The target was the archaeal large ribosomal subunit protein uL13.

Target sequence: MAVIDATNHVLGRLASIIAERAMEGEKIDIINAEKAIVIGKENSTVEKWMRRINLTRKGNPERGPKFPTRPDRILRNAIAGMLPKKTRYGKKTLKRVRVFIGVPERFANEKAETIRIALYNGKEDAMSLEELCKKLGAKW

Starting nanobody, numbered sequentially rather than by an antibody scheme: QVQLQESGGGLVQAGGSLRLSCAASGSDFSIDLMGWYRQAPGKQREFVAISTEDGTNYAGSVKGRFTISRDNAKNTVYLQMNSLEPEDTAVYYCNVIADDWSYWGQGTQVTVSA

Co-folded model of the target and the binder:
């Protein structure tokens, strides 16, 4: 069981590595999901994500899958997208991963790992997942 | 093992300035990233600024007013806060990532009066 602090980790890079470790059998808890980083210019990023949300709503909002707007669900979905989705193996692997907003009480005294190759480098245009989700209208 | 000591908070009038410091101490550690977050009463902790060896980035609400800087010799990160507004009132927390571990400071209070 590993506890990983998502703070300042690039969403896609983090998700790829978590999926890989989970496929190897590791159980992983991720805290501070809202503090993950999405690379890109702010306006372009918000427009892209809003387009995904609007397509889901127009395509059949009552019966189709909903695109998540909460930070923990977005990170979990990014991880899921890197797994073999419709197999027993993929579903079992995703169950090894739990994603949390902030730091749940049970992790308050846990030392949290980071993943160096997924850390944001400070150069690229970026925004936090929290800031993105708030602009998408999410509340938690 | 790394220990963080934050300082520089206090009470200031709107339009004023404060400089926060966060010193990392311990034996044999290498810092990858240092940053600042803040939490206003009843709100979630939010990003303010980060510094890596490659660059810096800021929350939109503080760009042009706040400046993050580092003294690598002292393992200390600073946050210069200018043109402070009452909405900047919060507990400010230092985050340091060193040797594959994430560390958080205890926080320092900043209060901006109208």
């Amino acid at each position: 069981m590993a506890v990983i602090d998502a703070t300042n980790h690039v969403l896609g890079r983090l998700a790829s590595i978590i999926a890989e470790r989970a496929m190897e059998g590791e159980k992983i808890d991720i805290i501070n999901a809202e503090k993950a980083i999405v690379i890109g210019k702010e306006n372009s990023t918000v427009e892209k994500w809003m387009r995904r949300i609007n397509l889901t709503r127009k395509g059949n909002p009552e019966r189709g899958p909903k695109f998540p707007t909460r930070p923990d669900r977005i990170l979990r979905n990014a991880i899921a997208g890197m797994l073999p989705k419709k197999t027993r193996y993929g579903k079992k692997t995703l169950k090894r991963v739990r994603v949390f907003i902030g730091v749940p009480e049970r992790f308050a005294n846990e030392k949290a790992e980071t993943i160096r190759i997924a850390l944001y480098n400070g150069k690229e245009d970026a925004m936090s997942l929290e800031e993105l989700c708030k602009k998408l209208g999410a509340k938690w | 093992q790394v220990q963080l000591q934050e300082s520089g908070g206090g009470l200031v009038q709107a339009g004023g300035s404060l400089r926060l410091s966060c010193a990392a101490s311990g034996s044999d550690f290498s810092i990858d990233l240092m940053g600042w977050y803040r939490q206003a009463p009843g709100k979630q902790r939010e990003f303010v600024a980060i510094s890596t060896e490659d660059g810096t980035n800021y929350a939109g609400s503080v760009k042009g007013r706040f400046t993050i800087s580092r003294d690598n010799a002292k393992n200390t990160v600073y946050l210069q806060m200018n043109s402070l507004e009452p909405e900047d009132t919060a507990v400010y927390y230092c985050n340091v990532i060193a040797d594959d571990w994430s560390y958080w400071g205890q926080g320092t209070q900043v209060t901006v009066s109208a």

All structures and outcomes below were predicted by computer, and none was checked by experiment.

The first candidate, W101->T in the binder's CDR3, was predicted to bind far less avidly than the starting design, which remained the baseline. The tryptophan had lain against target residues K111, A112 and E113, whereas the mutant could not be placed reliably. Threonine was probably too small to cover this loop.

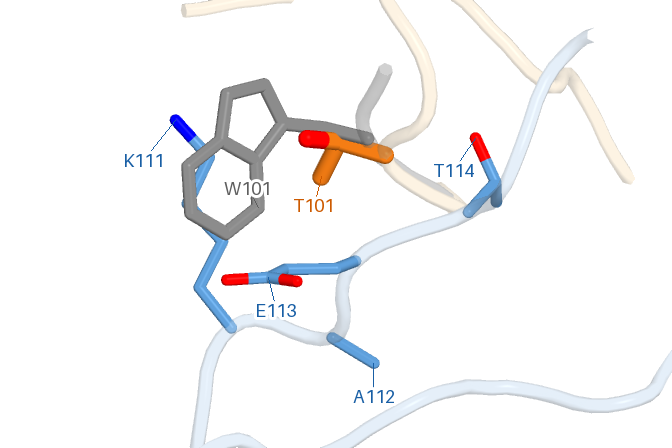
W101->T laid onto the baseline's pose near target K111 to T114, with the old side chain gray, the new one orange and the target's residues blue. Here and below, any dashes link polar atoms that lie close in one sampled model; the text follows the consensus of the predictions, so the two can differ.

Grafting G55->F onto the baseline's CDR2 greatly loosened its modelled grip. The glycine had only grazed target N121 and G122, and the mutant's position was uncertain. The ring may have lacked room, or the loop may have needed glycine's flexibility.

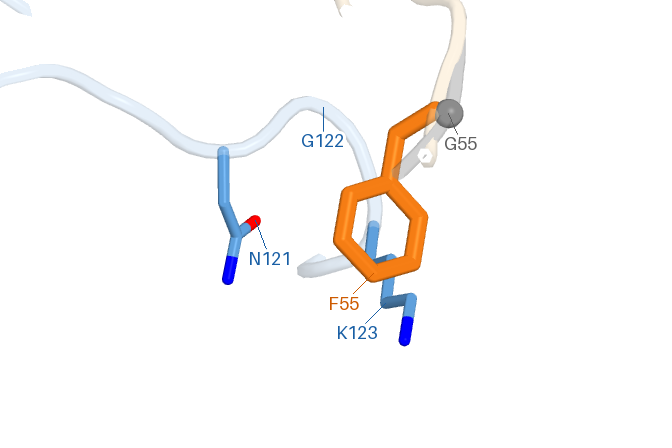
G55->F laid onto the baseline's pose near target N121, G122 and K123.

Put simply, T52->V in CDR2 made the binder stick far less tightly in the prediction. The threonine had rested against target N121 and hydrogen-bonded to its backbone, but no dependable complex emerged with valine. Since valine has nearly the same shape, the missing hydroxyl was the likely cause.

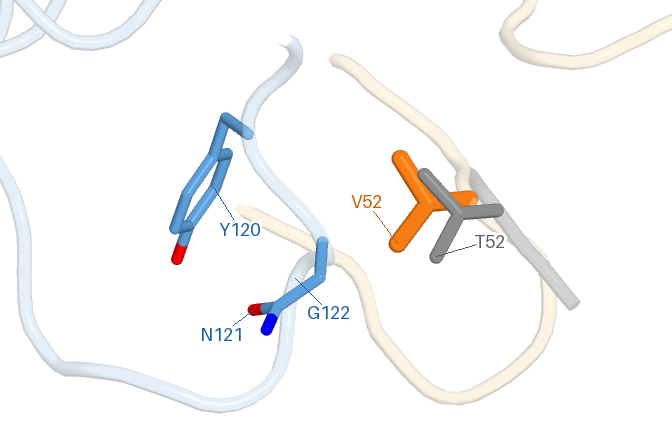
T52->V beside target Y120, N121 and G122.

The N57->S mutant, also in CDR2, was expected to bind much less avidly than the baseline. The asparagine had leaned on target Y120 and formed a hydrogen bond with it. The mutant's placement was unresolved, but serine, though polar, may have been too short to do the same.

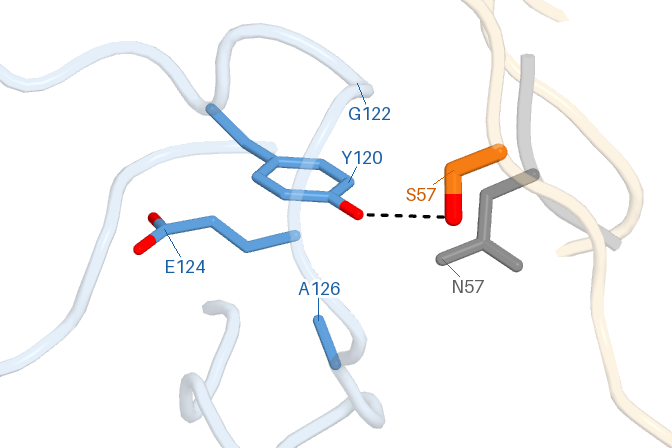
N57->S near target Y120, G122, E124 and A126.

Introducing D32->E/T52->V/D100->N loosened the predicted grip and left the binding geometry in doubt. The binder's D32 in CDR1 and D100 in CDR3 had both formed salt bridges with R116, on a target helix. The mutations lengthened one acid and neutralized the other, but T52->V had already been harmful alone, so neither could be blamed separately.

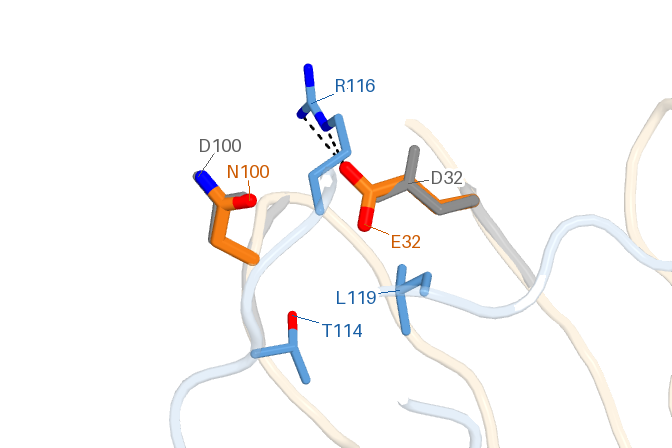
D100->N and D32->E near target T114, R116 and L119.

With D32->Y/N57->V/D100->T, the binder was computed to stick far less tightly. This candidate, which could not be positioned with confidence, removed the acids facing target R116 and the amide that had bonded to target Y120. Any of these polar losses could have contributed.

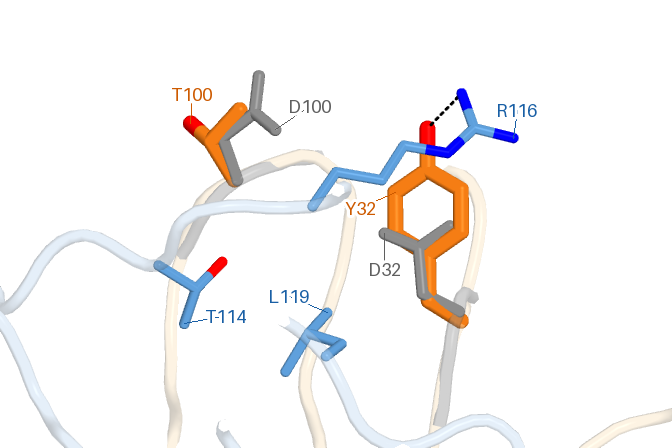
D100->T and D32->Y near target T114, R116 and L119.

The D32->Q/L33->N/D100->S mutant was predicted to bind less avidly than the baseline. It again removed the charges paired with target R116, and it replaced a CDR1 leucine that had touched target N8. With no trustworthy arrangement to inspect, the individual effects remained unknown.

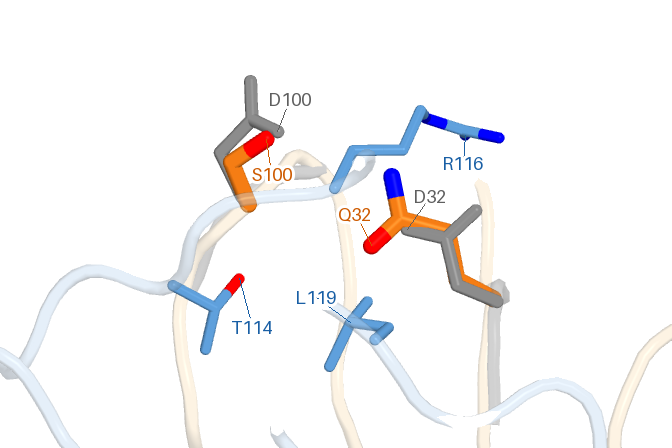
D100->S and D32->Q near target T114, R116 and L119.

Grafting I50->Y/D54->S/D100->L onto the baseline sharply weakened its modelled hold. In CDR2, I50 had lain against target Y120 and D54 against target K123, while D100 had engaged target T114 and R116. The mutant found no convincing fit, and added bulk and lost charge were both plausible causes.

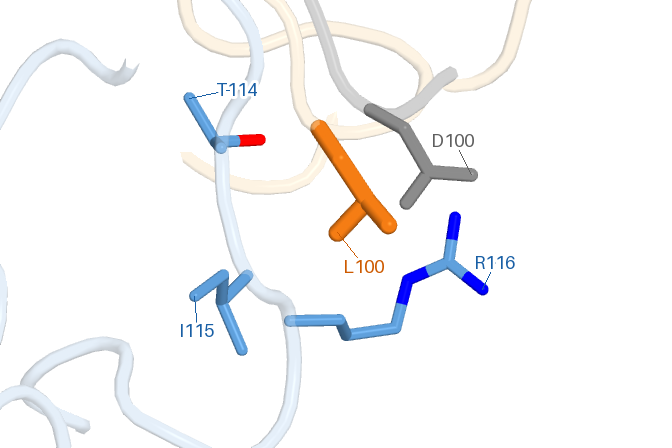
D100->L laid onto the baseline's pose near target T114, I115 and R116.

In short, W101->F made the binder stick more tightly in the model, and this candidate became the baseline. Phenylalanine kept tryptophan's contacts with target K111 and E113 but gave up A112. Taken with the threonine result, this suggested that the long side chains of the target loop suited an aromatic face, with the smaller ring fitting more comfortably.

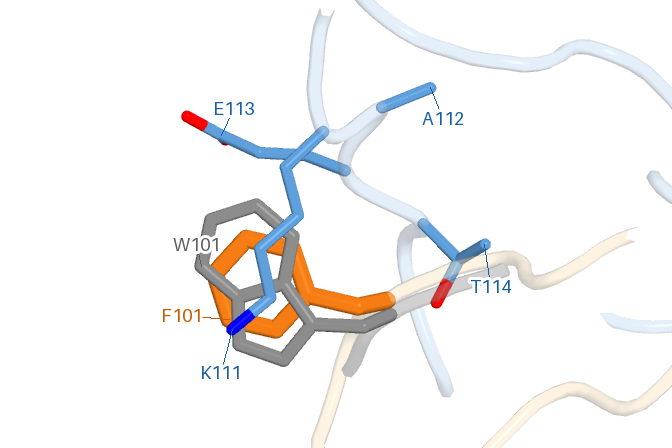
W101->F beside target K111, A112, E113 and T114.

The L33->F mutant was expected to bind far less avidly than the new baseline. Leucine had sat against target N8, whereas the phenylalanine version had no well-defined position on the target. A rigid ring may have crowded this polar spot.

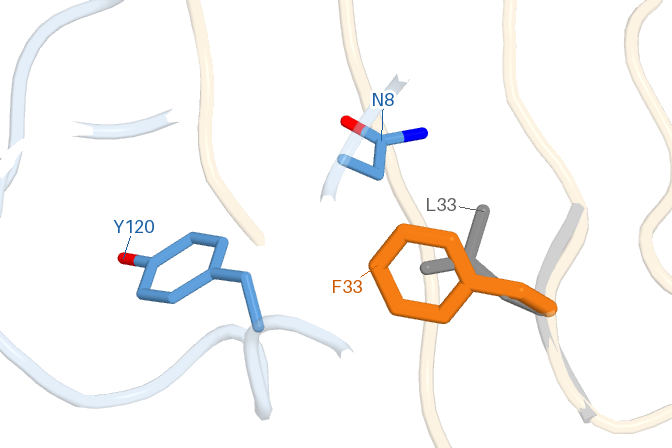
L33->F laid onto the baseline's pose near target N8 and Y120.

Grafting L33->Q/D54->E/D100->G onto the baseline improved its predicted grip, and all three mutations were carried forward. Where leucine had merely touched target N8, glutamine hydrogen-bonded to it and to the backbone of target Y120, and also lay against target L119. The longer E54 kept the contact with target K123 and added a hydrogen bond to target N121. G100 gave up the salt bridge to target R116 but preserved the main-chain hydrogen bonding to target T114.

Elsewhere, the binder's Y37 lost its hydrogen bond to target N8, and its I50 lost contact with target Y120. The new polar contacts may have outweighed these losses, although this candidate alone could not apportion the credit.

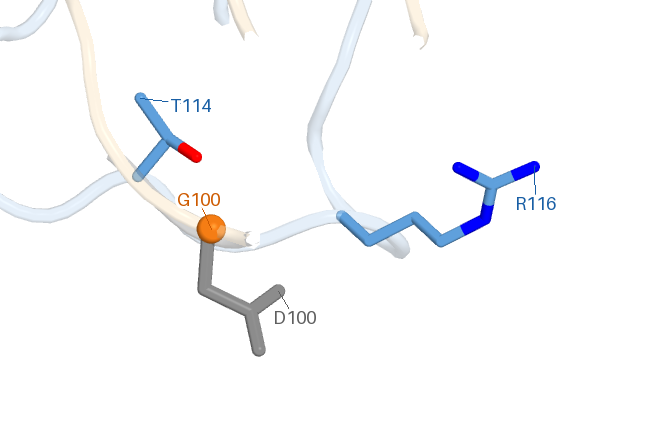
D100->G near target T114 and R116.

The CDR1 mutation F29->L made the binder stick more tightly in the prediction and was also retained. Neither residue made steady contact with the target, so the contacts did not explain the gain. An indirect effect on the loop's shape was possible.

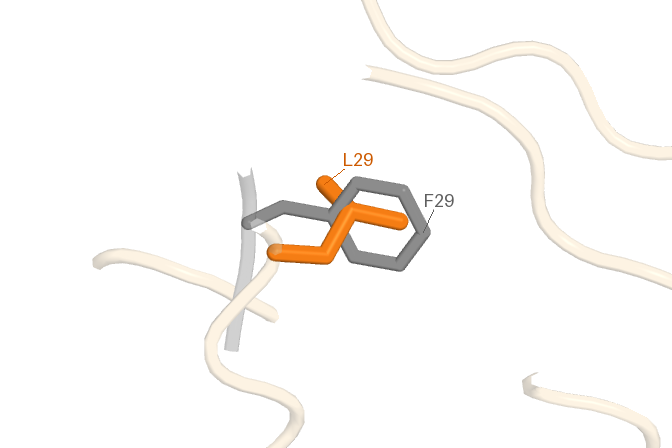
F29->L, with no target residue close enough to be drawn.

The G100->S mutant was computed to bind much less avidly than the baseline. Serine maintained glycine's main-chain hydrogen bonding to target T114, so the contacts offered no explanation. This part of CDR3 may have preferred a conformation that glycine adopts more easily.

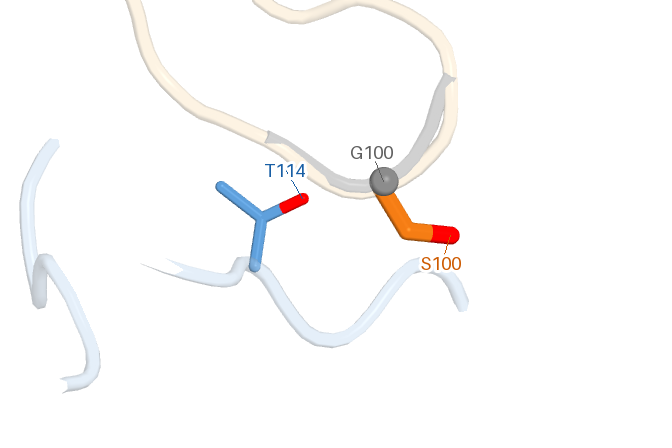
G100->S beside target T114.

Introducing E53->D into CDR2 left the modelled grip essentially unchanged, and the baseline kept its glutamate. That residue had only brushed target R116, and the shorter aspartate made no lasting contact. Such a marginal interaction apparently contributed little.

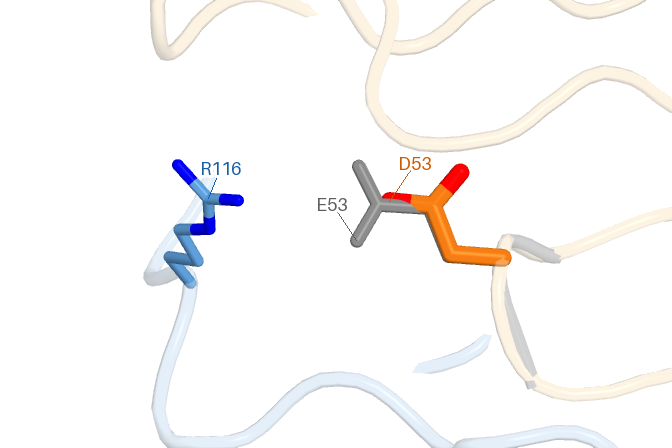
E53->D near target R116.

Put simply, G100->H made the binder stick less tightly in the model. The backbone again kept its bonds to target T114, and the imidazole gained no partner. Histidine cost less than the smaller serine had, so bulk alone could not account for the preference for glycine.

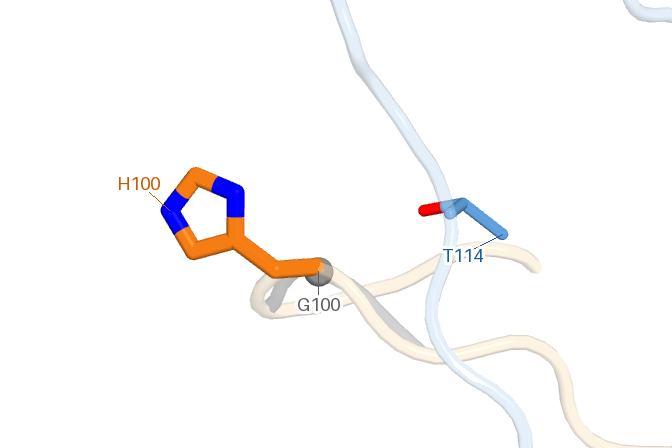
G100->H beside target T114.

The Y103->P mutant, in CDR3, was predicted to bind far less avidly than the baseline. Tyrosine had rested against target K111, and with proline the complex could not be modelled reliably. Besides removing the aromatic face, proline may have distorted the backbone between the binder's S102 and W104, both of which hydrogen-bonded to target D5.

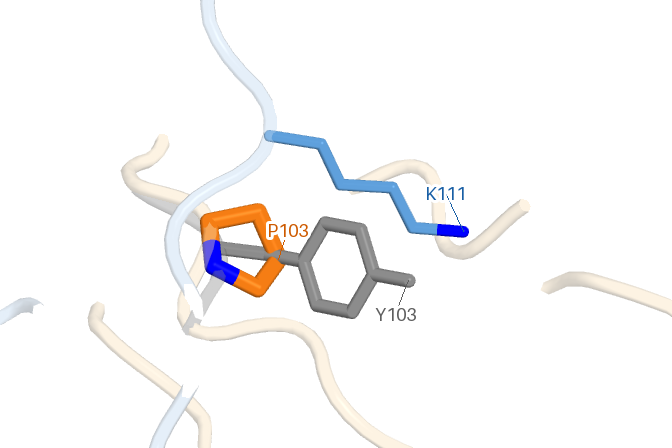
Y103->P laid onto the baseline's pose near target K111.

Grafting the reversion Q33->L onto the baseline loosened its predicted grip, so glutamine stayed. Leucine touched only target N8, losing the hydrogen bonds to N8 and the Y120 backbone, and the binder's D32 took up contact with target L119. This mutation isolated a benefit from Q33, most likely because its amide could satisfy polar groups that leucine could not.

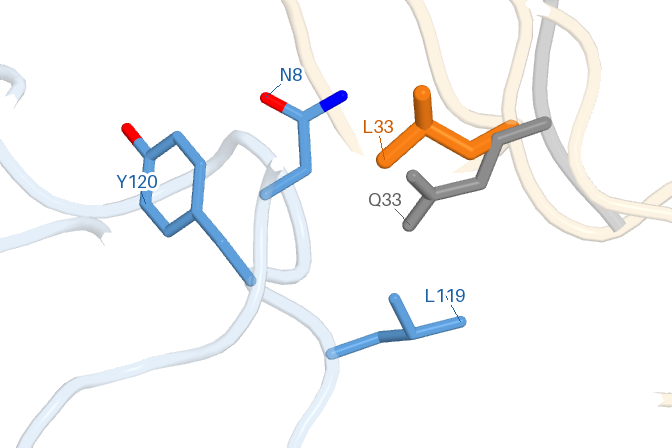
Q33->L near target N8, L119 and Y120.

The best design overall carried F29->L/L33->Q/D54->E/D100->G/W101->F. It was predicted to bind far better than the starting nanobody, with a confidently modelled interface.

Final sequence: QVQLQESGGGLVQAGGSLRLSCAASGSDLSIDQMGWYRQAPGKQREFVAISTEEGTNYAGSVKGRFTISRDNAKNTVYLQMNSLEPEDTAVYYCNVIADGFSYWGQGTQVTVSA

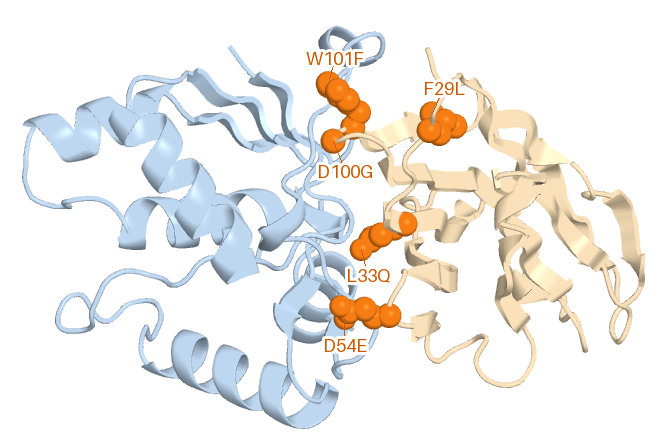
The whole final complex, with the target pale blue, the binder pale orange and the side chains that differ from the start shown as orange spheres.

Along the target's N8 and its loop from L119 to K123, the predictions favored polar side chains of suitable reach. These were the binder's glutamine at 33, threonine at 52 and asparagine at 57, with glutamate at 54 accepted as part of a combined change. Along target K111 to T114, they favored phenylalanine at 101, tyrosine at 103 and glycine at 100, whose backbone bonded to T114. Leucine was preferred to phenylalanine at 29, for reasons the contacts did not reveal.

The binder's D32 kept its salt bridge to target R116, though it was never varied alone. Further contacts came from residues that were never mutated: I97 against target T114 and L119, S102 and W104 bonding to the target's strand residue D5, and framework residues meeting target T7, K35, K111 and W140.

The predictions argued against hydrophobic replacements at binder positions 33 and 52, serine at 57, a bulky ring at 55, threonine at 101, proline at 103, and serine or histidine at 100. Overall, they favored a binder that offered well-placed hydrogen bonds to the target's polar loops and aromatic faces to its K111 and E113.